Fitting a nanobody to a DUF2007 domain

A binder for this site on the DUF2007 domain-containing protein from Bacteroidota had to cover hydrophobic side chains spread over helices, a strand and a loop, while accommodating the charges and exposed backbone beside them. Burying greasy surface generally helps binding, but burying a polar group without a partner carries a cost. All structures and outcomes here were predicted by a model, not measured in experiments.

Target sequence: MTLEPDLTKIFTGRDVLVHILKDELETVGIGAMIRDDFYSGALAGFGGTPNIVDLFVLTEDHSKAEEIVNDFIERNLE

Starting nanobody, numbered sequentially rather than by an antibody scheme: QVQLVESGGSLVQPGGSLRLSCAASGRISSSASLGWFRQAPGKEREFVAAIKLSGGSTNYADSAKGRFTLSRDNTKNTVYLQMNSLKPDDTAVYYCAAIYDLKIGGSTEFIIYWGQGTQVTVSS

In silico complex, binder last:
């Protein structure tokens, strides 16, 4: 019984990056949602980066979304 | 498609020790870092320690220095957090994390994948 969408978090990152990946996912028909989850200051070991957010997708889209995100990561490593 | 499985969380007395393990499976790049974050009830998730898989350099939060030691089993993609001299303030869910550094349009970015967490409770 699903009164609300069943969502899963796929990754956490800076809001600029998360928006880029949200746009890529939506281009292929995967709905994505951004949520601000209390990370500010907690990531000080990574240079004090502001605006850390989570990206969520429908649980049913998780596997396909992960493939797209992993391909994006591989293209942009280093 | 990295999978992270934490273990070793327990109830311990103040001054005690505990060793957490994180096994990483699936695809993981040698340019990633593996490490630990923690989140106490009602608080923000905070960095504890990480080790870069290429080169092995480690980084510790100030709250962990001198008490916690991060080590890695290079043959298994497993990292361990040895926690000594535990205090009630160390009570939290401890999350293993895979951290990828990216370069996008000249900017440095990161992506963090999380494990499901293991509870550490320090109480008398």
């Amino acid at each position: 019984m699903t009164l609300e969408p069943d969502l899963t978090k796929i990754f956490t990152g800076r809001d600029v990056l998360v928006h880029i990946l949200k746009d890529e996912l939506e281009t292929v028909g995967i709905g994505a949602m951004i949520r601000d989850d209390f990370y500010s200051g907690a990531l000080a070991g990574f240079g004090g980066t502001p605006n850390i957010v989570d990206l969520f997708v429908l649980t049913e889209d998780h596997s396909k979304a992960e493939e797209i995100v992993n391909d994006f990561i591989e293209r942009n490593l280093e | 498609q990295v999978q992270l499985v934490e273990s070793g969380g327990s109830l311990v007395q103040p001054g005690g020790s505990l060793r957490l393990s994180c096994a990483a499976s699936g695809r993981i790049s040698s340019s990633a870092s593996l490490g630990w974050f923690r989140q106490a009830p009602g608080k923000e998730r905070e960095f504890v320690a990480a080790i870069k898989l290429s080169g092995g350099s480690t980084n510790y939060a100030d709250s962990a220095k001198g008490r916690f030691t991060l080590s890695r089993d290079n043959t298994k993609n497993t990292v361990y957090l040895q926690m000594n001299s535990l205090k009630p303030d160390d009570t939290a869910v401890y999350y293993c994390a895979a951290i990828y550094d990216l370069k996008i349009g000249g900017s440095t970015e990161f992506i963090i994948y999380w494990g499901q967490g293991t509870q550490v409770t320090v109480s008398s």

At the start, the binder's CDR3 loop lay against target Phe11, Leu17 and Ile73 and formed backbone hydrogen bonds with target Thr12 and Asn76. Its framework met the target loop around Leu43 and Phe46, while CDR1 reached target Glu74 and Leu77.

The Ser29→Val/Ile99→Gln/Leu102→Met mutant's predicted affinity sank below that of the starting design. Ser29 had touched target Leu77, Ile99 had met target Phe46, and Leu102 had rested on target Ile73, Asn76 and Leu77. The mutant could not be placed reliably, so a mismatch between polar glutamine and the aromatic ring was only one possible cause.

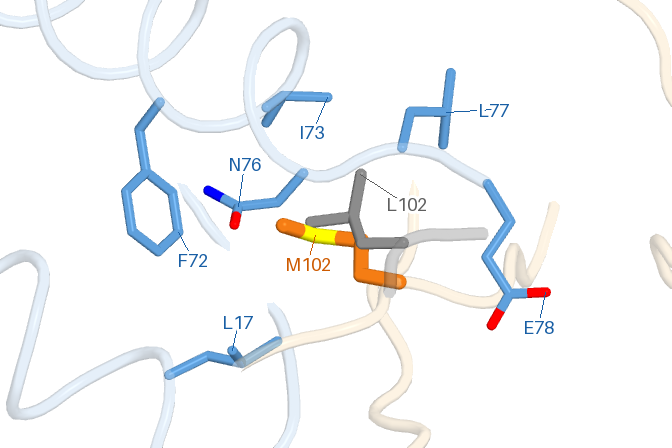
Leu102→Met near target Ile73, Asn76 and Leu77, with the old side chain gray, the new one orange and target residues blue. Throughout, dashed lines are the polar contacts of just the one model drawn; the text follows the consensus of the predictions, so the two can differ.

When it came to Ile104→Asn, modelled binding got much worse. This CDR3 isoleucine had leaned against target Phe72 and Asn76, and no dependable arrangement emerged without it. Asparagine is similar in size but polar, suggesting that hydrophobic character mattered here.

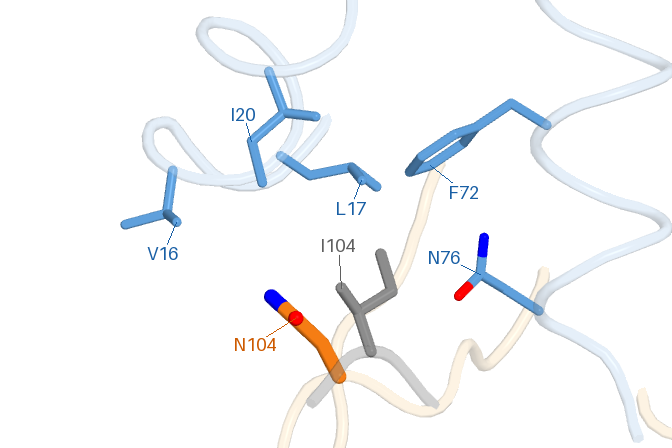
Ile104→Asn beside target Leu17, Ile20, Phe72 and Asn76.

With Ser31→Arg/Ile111→Leu in place, the binder was predicted to outperform the starting design and became the running best. In CDR1, Ser31 had only grazed target Leu77, whereas the longer arginine lay along Leu77 and Glu78 and hydrogen-bonded to the latter's backbone. In CDR3, Leu111 kept isoleucine's partners, target Phe11, Leu17 and Ile73. Either added reach or a better fit could have helped.

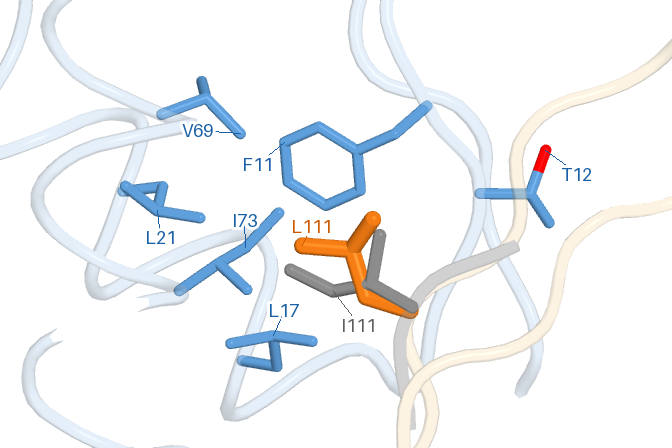
Ile111→Leu among target Phe11, Leu17 and Ile73.

Ile104→Leu/Leu111→Lys/Tyr113→Asp brought a large predicted impairment. Residue 104 shifted from target Phe72 and Asn76 to Leu17 and Ile20, Lys111 lost target Leu17, and Asp113 gave up tyrosine's contacts with target Ile10, Phe11 and Ile73. Bringing two charges to this hydrophobic patch was probably costly.

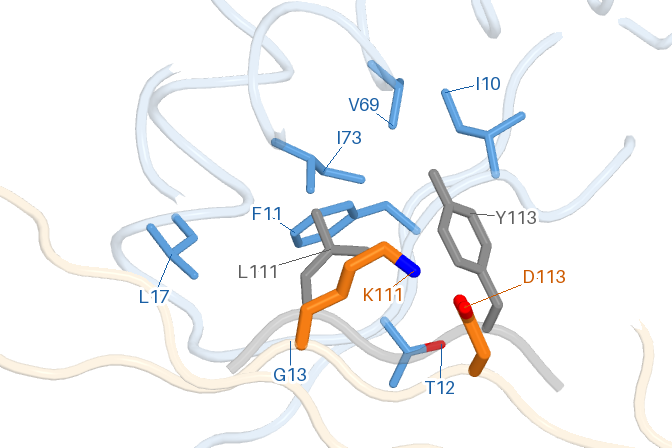
Leu111→Lys/Tyr113→Asp facing target Ile10, Phe11, Leu17 and Ile73.

The computed binding verdict on Asp101→Pro was an improvement, and the change was carried forward. This CDR3 position kept its backbone hydrogen bond with target Glu78, and binder Thr108 gained contact with the same residue. Proline may have steadied the loop, and removing a negative charge near the glutamate may also have helped.

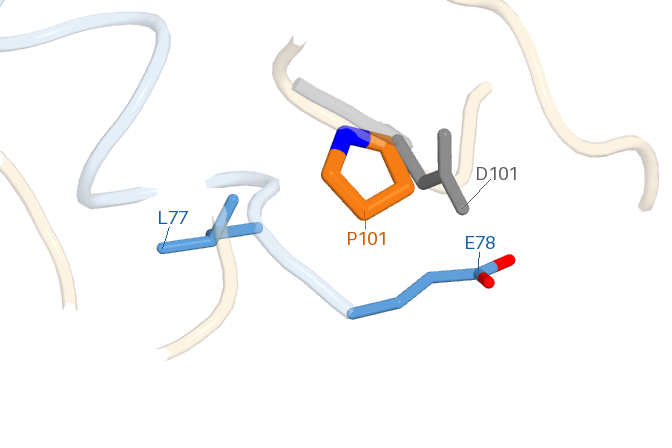
Asp101→Pro beside target Leu77 and Glu78.

The predicted effect of Ile104→Val/Ser107→Ile/Phe110→Tyr on binding was strongly detrimental. The shorter Val104 lost target Asn76 and only brushed Phe72. Position 107 still had no stable partner, and Tyr110 retained phenylalanine's contacts with target Leu43 and Phe46. Looser packing at 104 was a plausible cause, though it was not isolated.

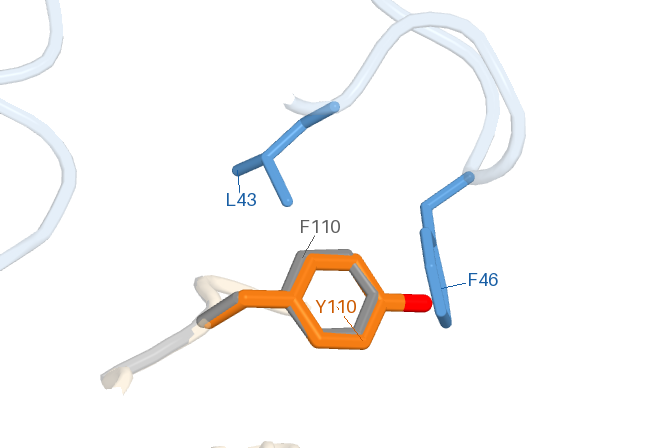
Phe110→Tyr against target Leu43 and Phe46.

The Lys103→Arg/Ser107→Arg mutant's expected affinity stayed about level with the running best. In CDR3, Arg103 added a salt bridge to target Glu78, while the previously unengaged position 107 brought a positive charge near target Arg14. The attraction and repulsion might have cancelled, or both might have mattered little.

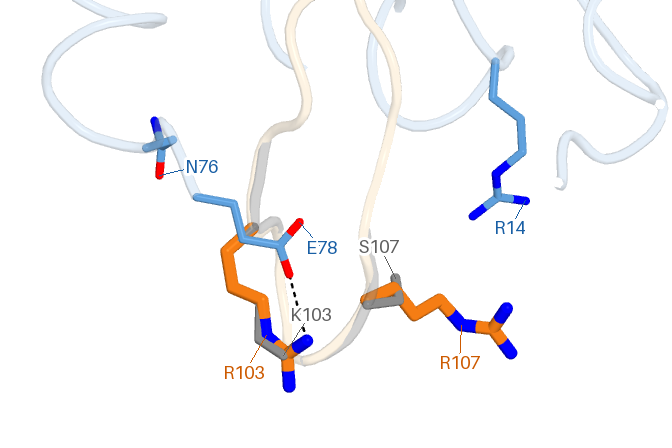
Lys103→Arg/Ser107→Arg with target Arg14, Asn76 and Glu78.

As for Lys103→Arg alone, modelled binding stayed roughly where it was, and lysine was retained. Arginine preserved the backbone bond to target Asn76 and again formed the salt bridge with Glu78. Such bridges often gain little over contact with water, which could explain both neutral results.

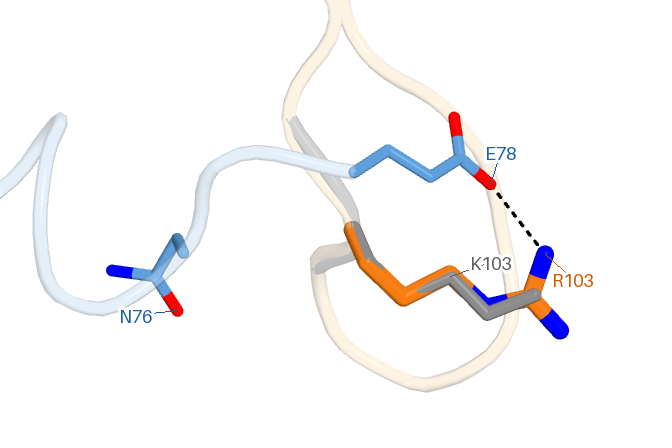
Lys103→Arg beside target Asn76 and Glu78.

Carrying Ser29→Thr/Arg31→Tyr, the binder was predicted to fall far short of the running best. Thr29 made firmer contact with target Leu77, but Tyr31 lost arginine's packing and hydrogen bond, scarcely reaching target Glu78. Binder Leu111 also parted from target Leu17, hinting at a disturbance beyond CDR1.

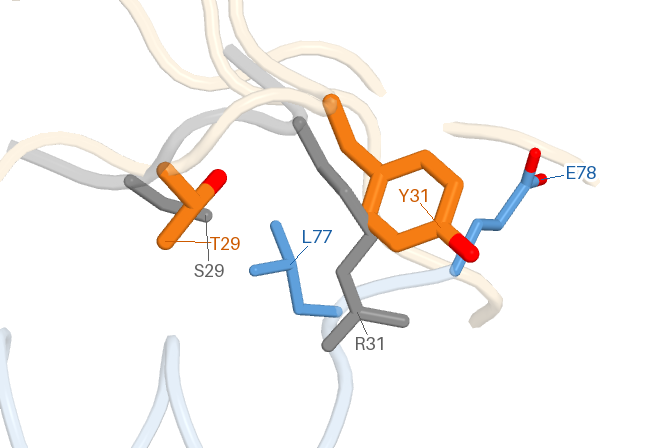
Ser29→Thr/Arg31→Tyr near target Leu77 and Glu78.

Glu109→Tyr/Leu111→Ile/Ile112→Trp, all in CDR3, gave a predicted impairment. Tyr109 touched target Arg14 but forfeited glutamate's salt bridge to it and its contact with target Leu17. Ile111 kept the same partners, and Trp112 held the backbone bond to target Thr12 while reaching Gly13 and Ile52. The broader contact did not make this combination better.

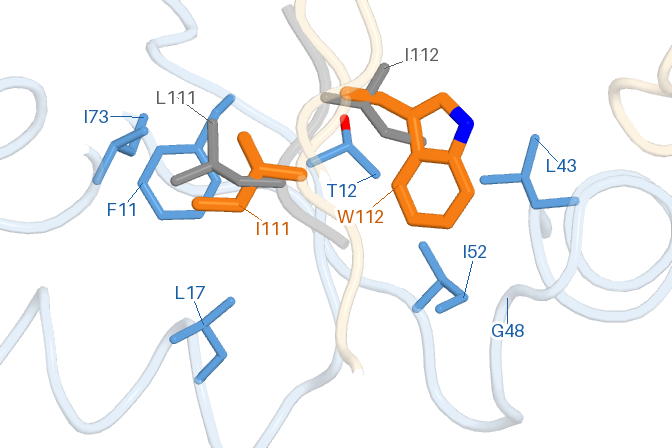
Leu111→Ile/Ile112→Trp among target Phe11, Thr12, Leu43 and Ile52.

For Pro101→Asp/Ile104→Val/Glu109→Asp, the computed binding verdict was much worse. Position 101 lost its backbone bond to target Glu78, and Val104 left target Phe72 and Asn76 for Leu17. Asp109 preserved the salt bridge with target Arg14, so the other two changes seemed likelier causes.

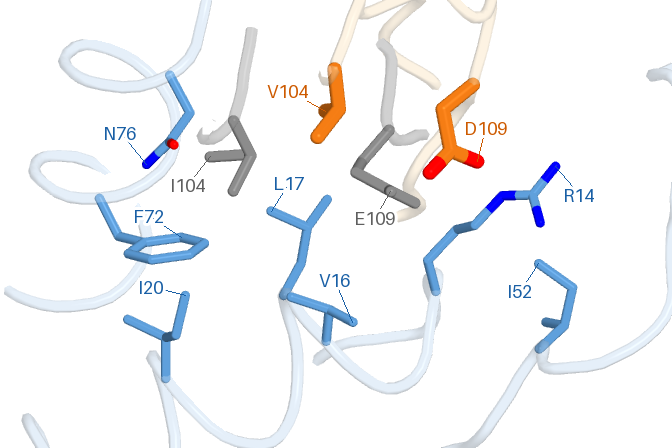
Ile104→Val/Glu109→Asp with target Arg14, Leu17, Phe72 and Asn76.

The effect of Leu111→Ile alone on predicted binding was detrimental. Both isomers touched target Phe11, Leu17 and Ile73, so their own contacts did not explain the difference. However, binder Thr108 and Glu109 lost packing against target Glu78 and Leu17, respectively, suggesting that branching at 111 influenced how the loop sat. This reversal supported a role for leucine in the earlier gain.

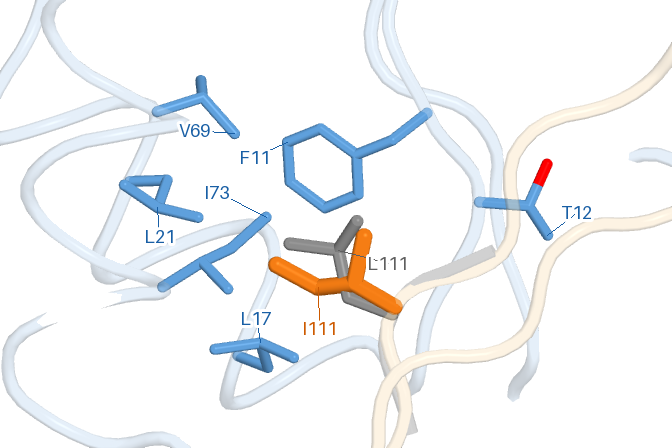
Leu111→Ile among target Phe11, Leu17 and Ile73.

The Arg31→Trp mutant's computed affinity dropped below the running best. Tryptophan still covered target Leu77 and Glu78 but made no hydrogen bond to the Glu78 backbone. This acidic end of the target apparently preferred a flexible, positively charged donor to an aromatic ring.

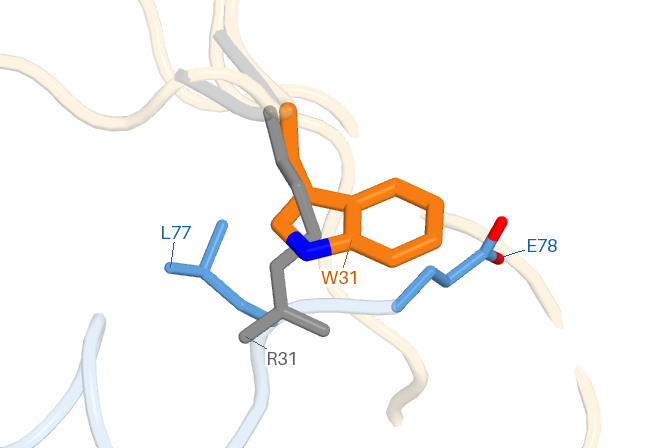
Arg31→Trp against target Leu77 and Glu78.

When it came to Leu111→Tyr, predicted binding got far worse. Tyrosine kept target Phe11 and Ile73 but lost Leu17, and binder Arg27 lost its salt bridge to target Glu74. The ring was probably too bulky for the space that leucine had filled.

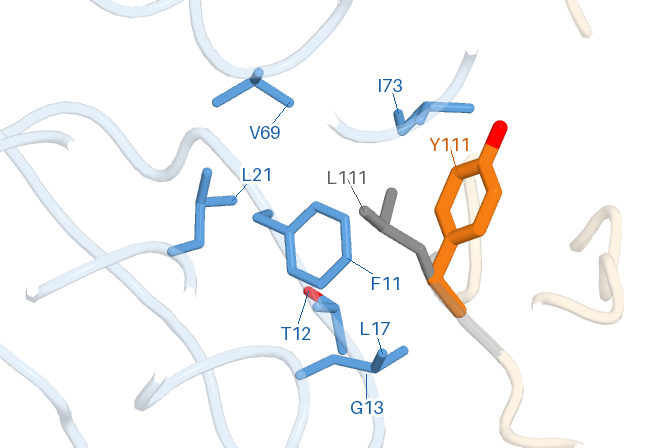
Leu111→Tyr near target Phe11, Leu17 and Ile73.

With Asn59→Glu/Ile99→Tyr/Tyr113→Glu in place, the binder was expected to trail the running best by a wide margin. Asn59 in CDR2 had hydrogen-bonded to the backbone of target Gly45, Ile99 had met target Phe46, and Tyr113 had covered target Ile10, Phe11 and Ile73. An acid at 113 was again suspect, but no reliable structure was available to explain the decline.

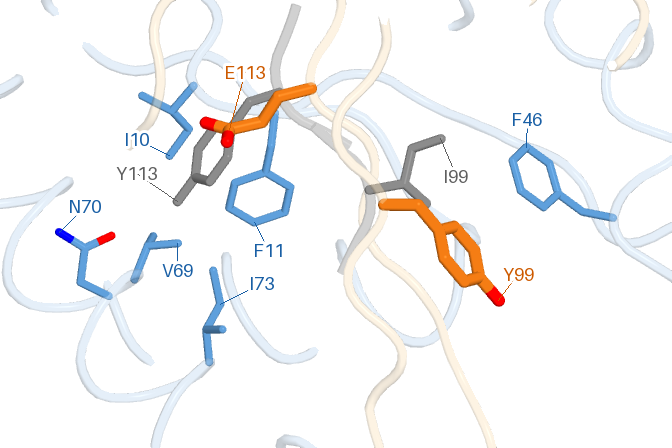
Ile99→Tyr/Tyr113→Glu with target Ile10, Phe11, Phe46 and Ile73.

Pro101→Phe/Thr108→Pro was a predicted setback. Phe101 kept the backbone bond to target Glu78 and added contact with target Phe46. Pro108, lacking threonine's hydrogen-bond donors, lost both the bond and the packing with target Glu78. That loss, or an altered loop shape, may have outweighed the new contact.

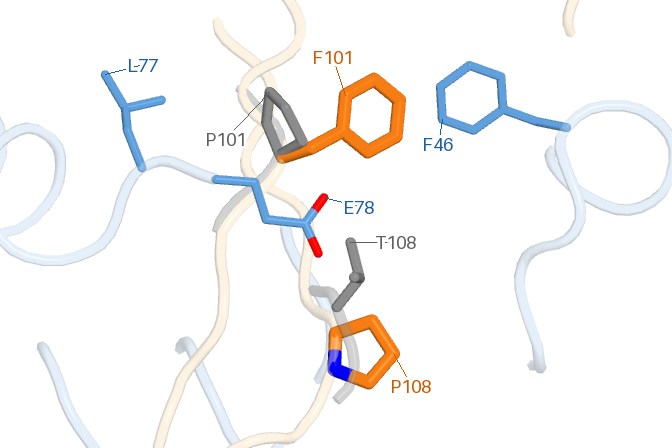
Pro101→Phe/Thr108→Pro near target Phe46, Leu77 and Glu78.

The modelled binding verdict on Ser33→Trp/Lys103→Arg/Tyr113→Ile was an improvement, and all three changes were kept. Ser33 in CDR1 had lacked a stable partner, whereas tryptophan reached target Phe46. Arg103 retained lysine's contacts, Ile113 only skimmed the patch that tyrosine had covered, and binder Arg31 lost its bond to the target Glu78 backbone. The new aromatic packing was a plausible source of the gain, although no mutant tested it alone.

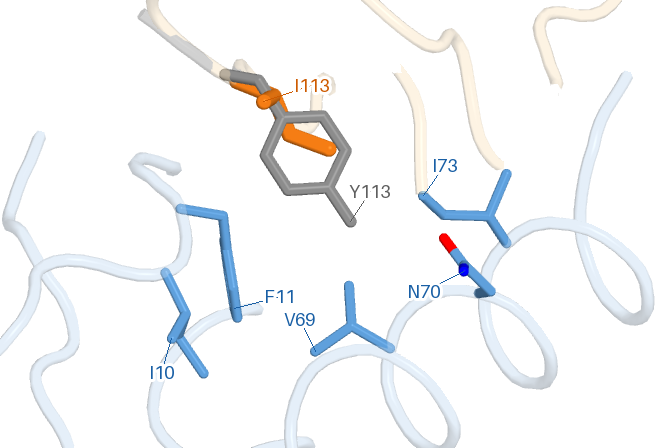
Tyr113→Ile beside target Ile10, Phe11 and Ile73.

That mutant was the overall best, predicted to bind far better than the start. It carried Ser31→Arg/Ser33→Trp/Asp101→Pro/Lys103→Arg/Ile111→Leu/Tyr113→Ile.

Final sequence: QVQLVESGGSLVQPGGSLRLSCAASGRISSRAWLGWFRQAPGKEREFVAAIKLSGGSTNYADSAKGRFTLSRDNTKNTVYLQMNSLKPDDTAVYYCAAIYPLRIGGSTEFLIIWGQGTQVTVSS

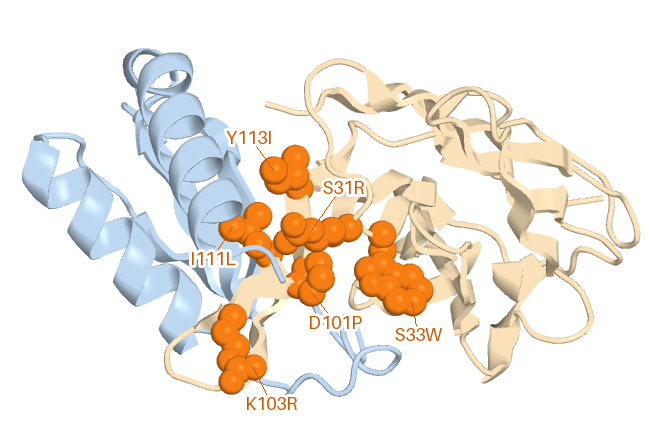
The final complex, with the target pale blue, the binder pale orange and side chains that differ from the start as orange spheres.

Overall, the predictions favored closely fitted aliphatic side chains in CDR3: Leu111 against target Phe11, Leu17 and Ile73, and Ile104 against target Phe72 and Asn76. Near target Leu77 and Glu78, they favored binder Arg31 and Pro101, with either lysine or arginine at 103. Support for Trp33 on target Phe46, Thr108 on target Glu78 and Glu109 opposite target Arg14 came only from combined changes. Backbone bonds from binder positions 103 and 112 to target Asn76 and Thr12 were present in both the starting and final designs.

The predictions argued against asparagine at binder position 104, isoleucine or tyrosine at 111, and aromatic rings at 31. Less directly, they disfavored valine or leucine at 104, lysine at 111 and acids at 113. Shape and polarity appeared to matter more to this target than simply adding contacts.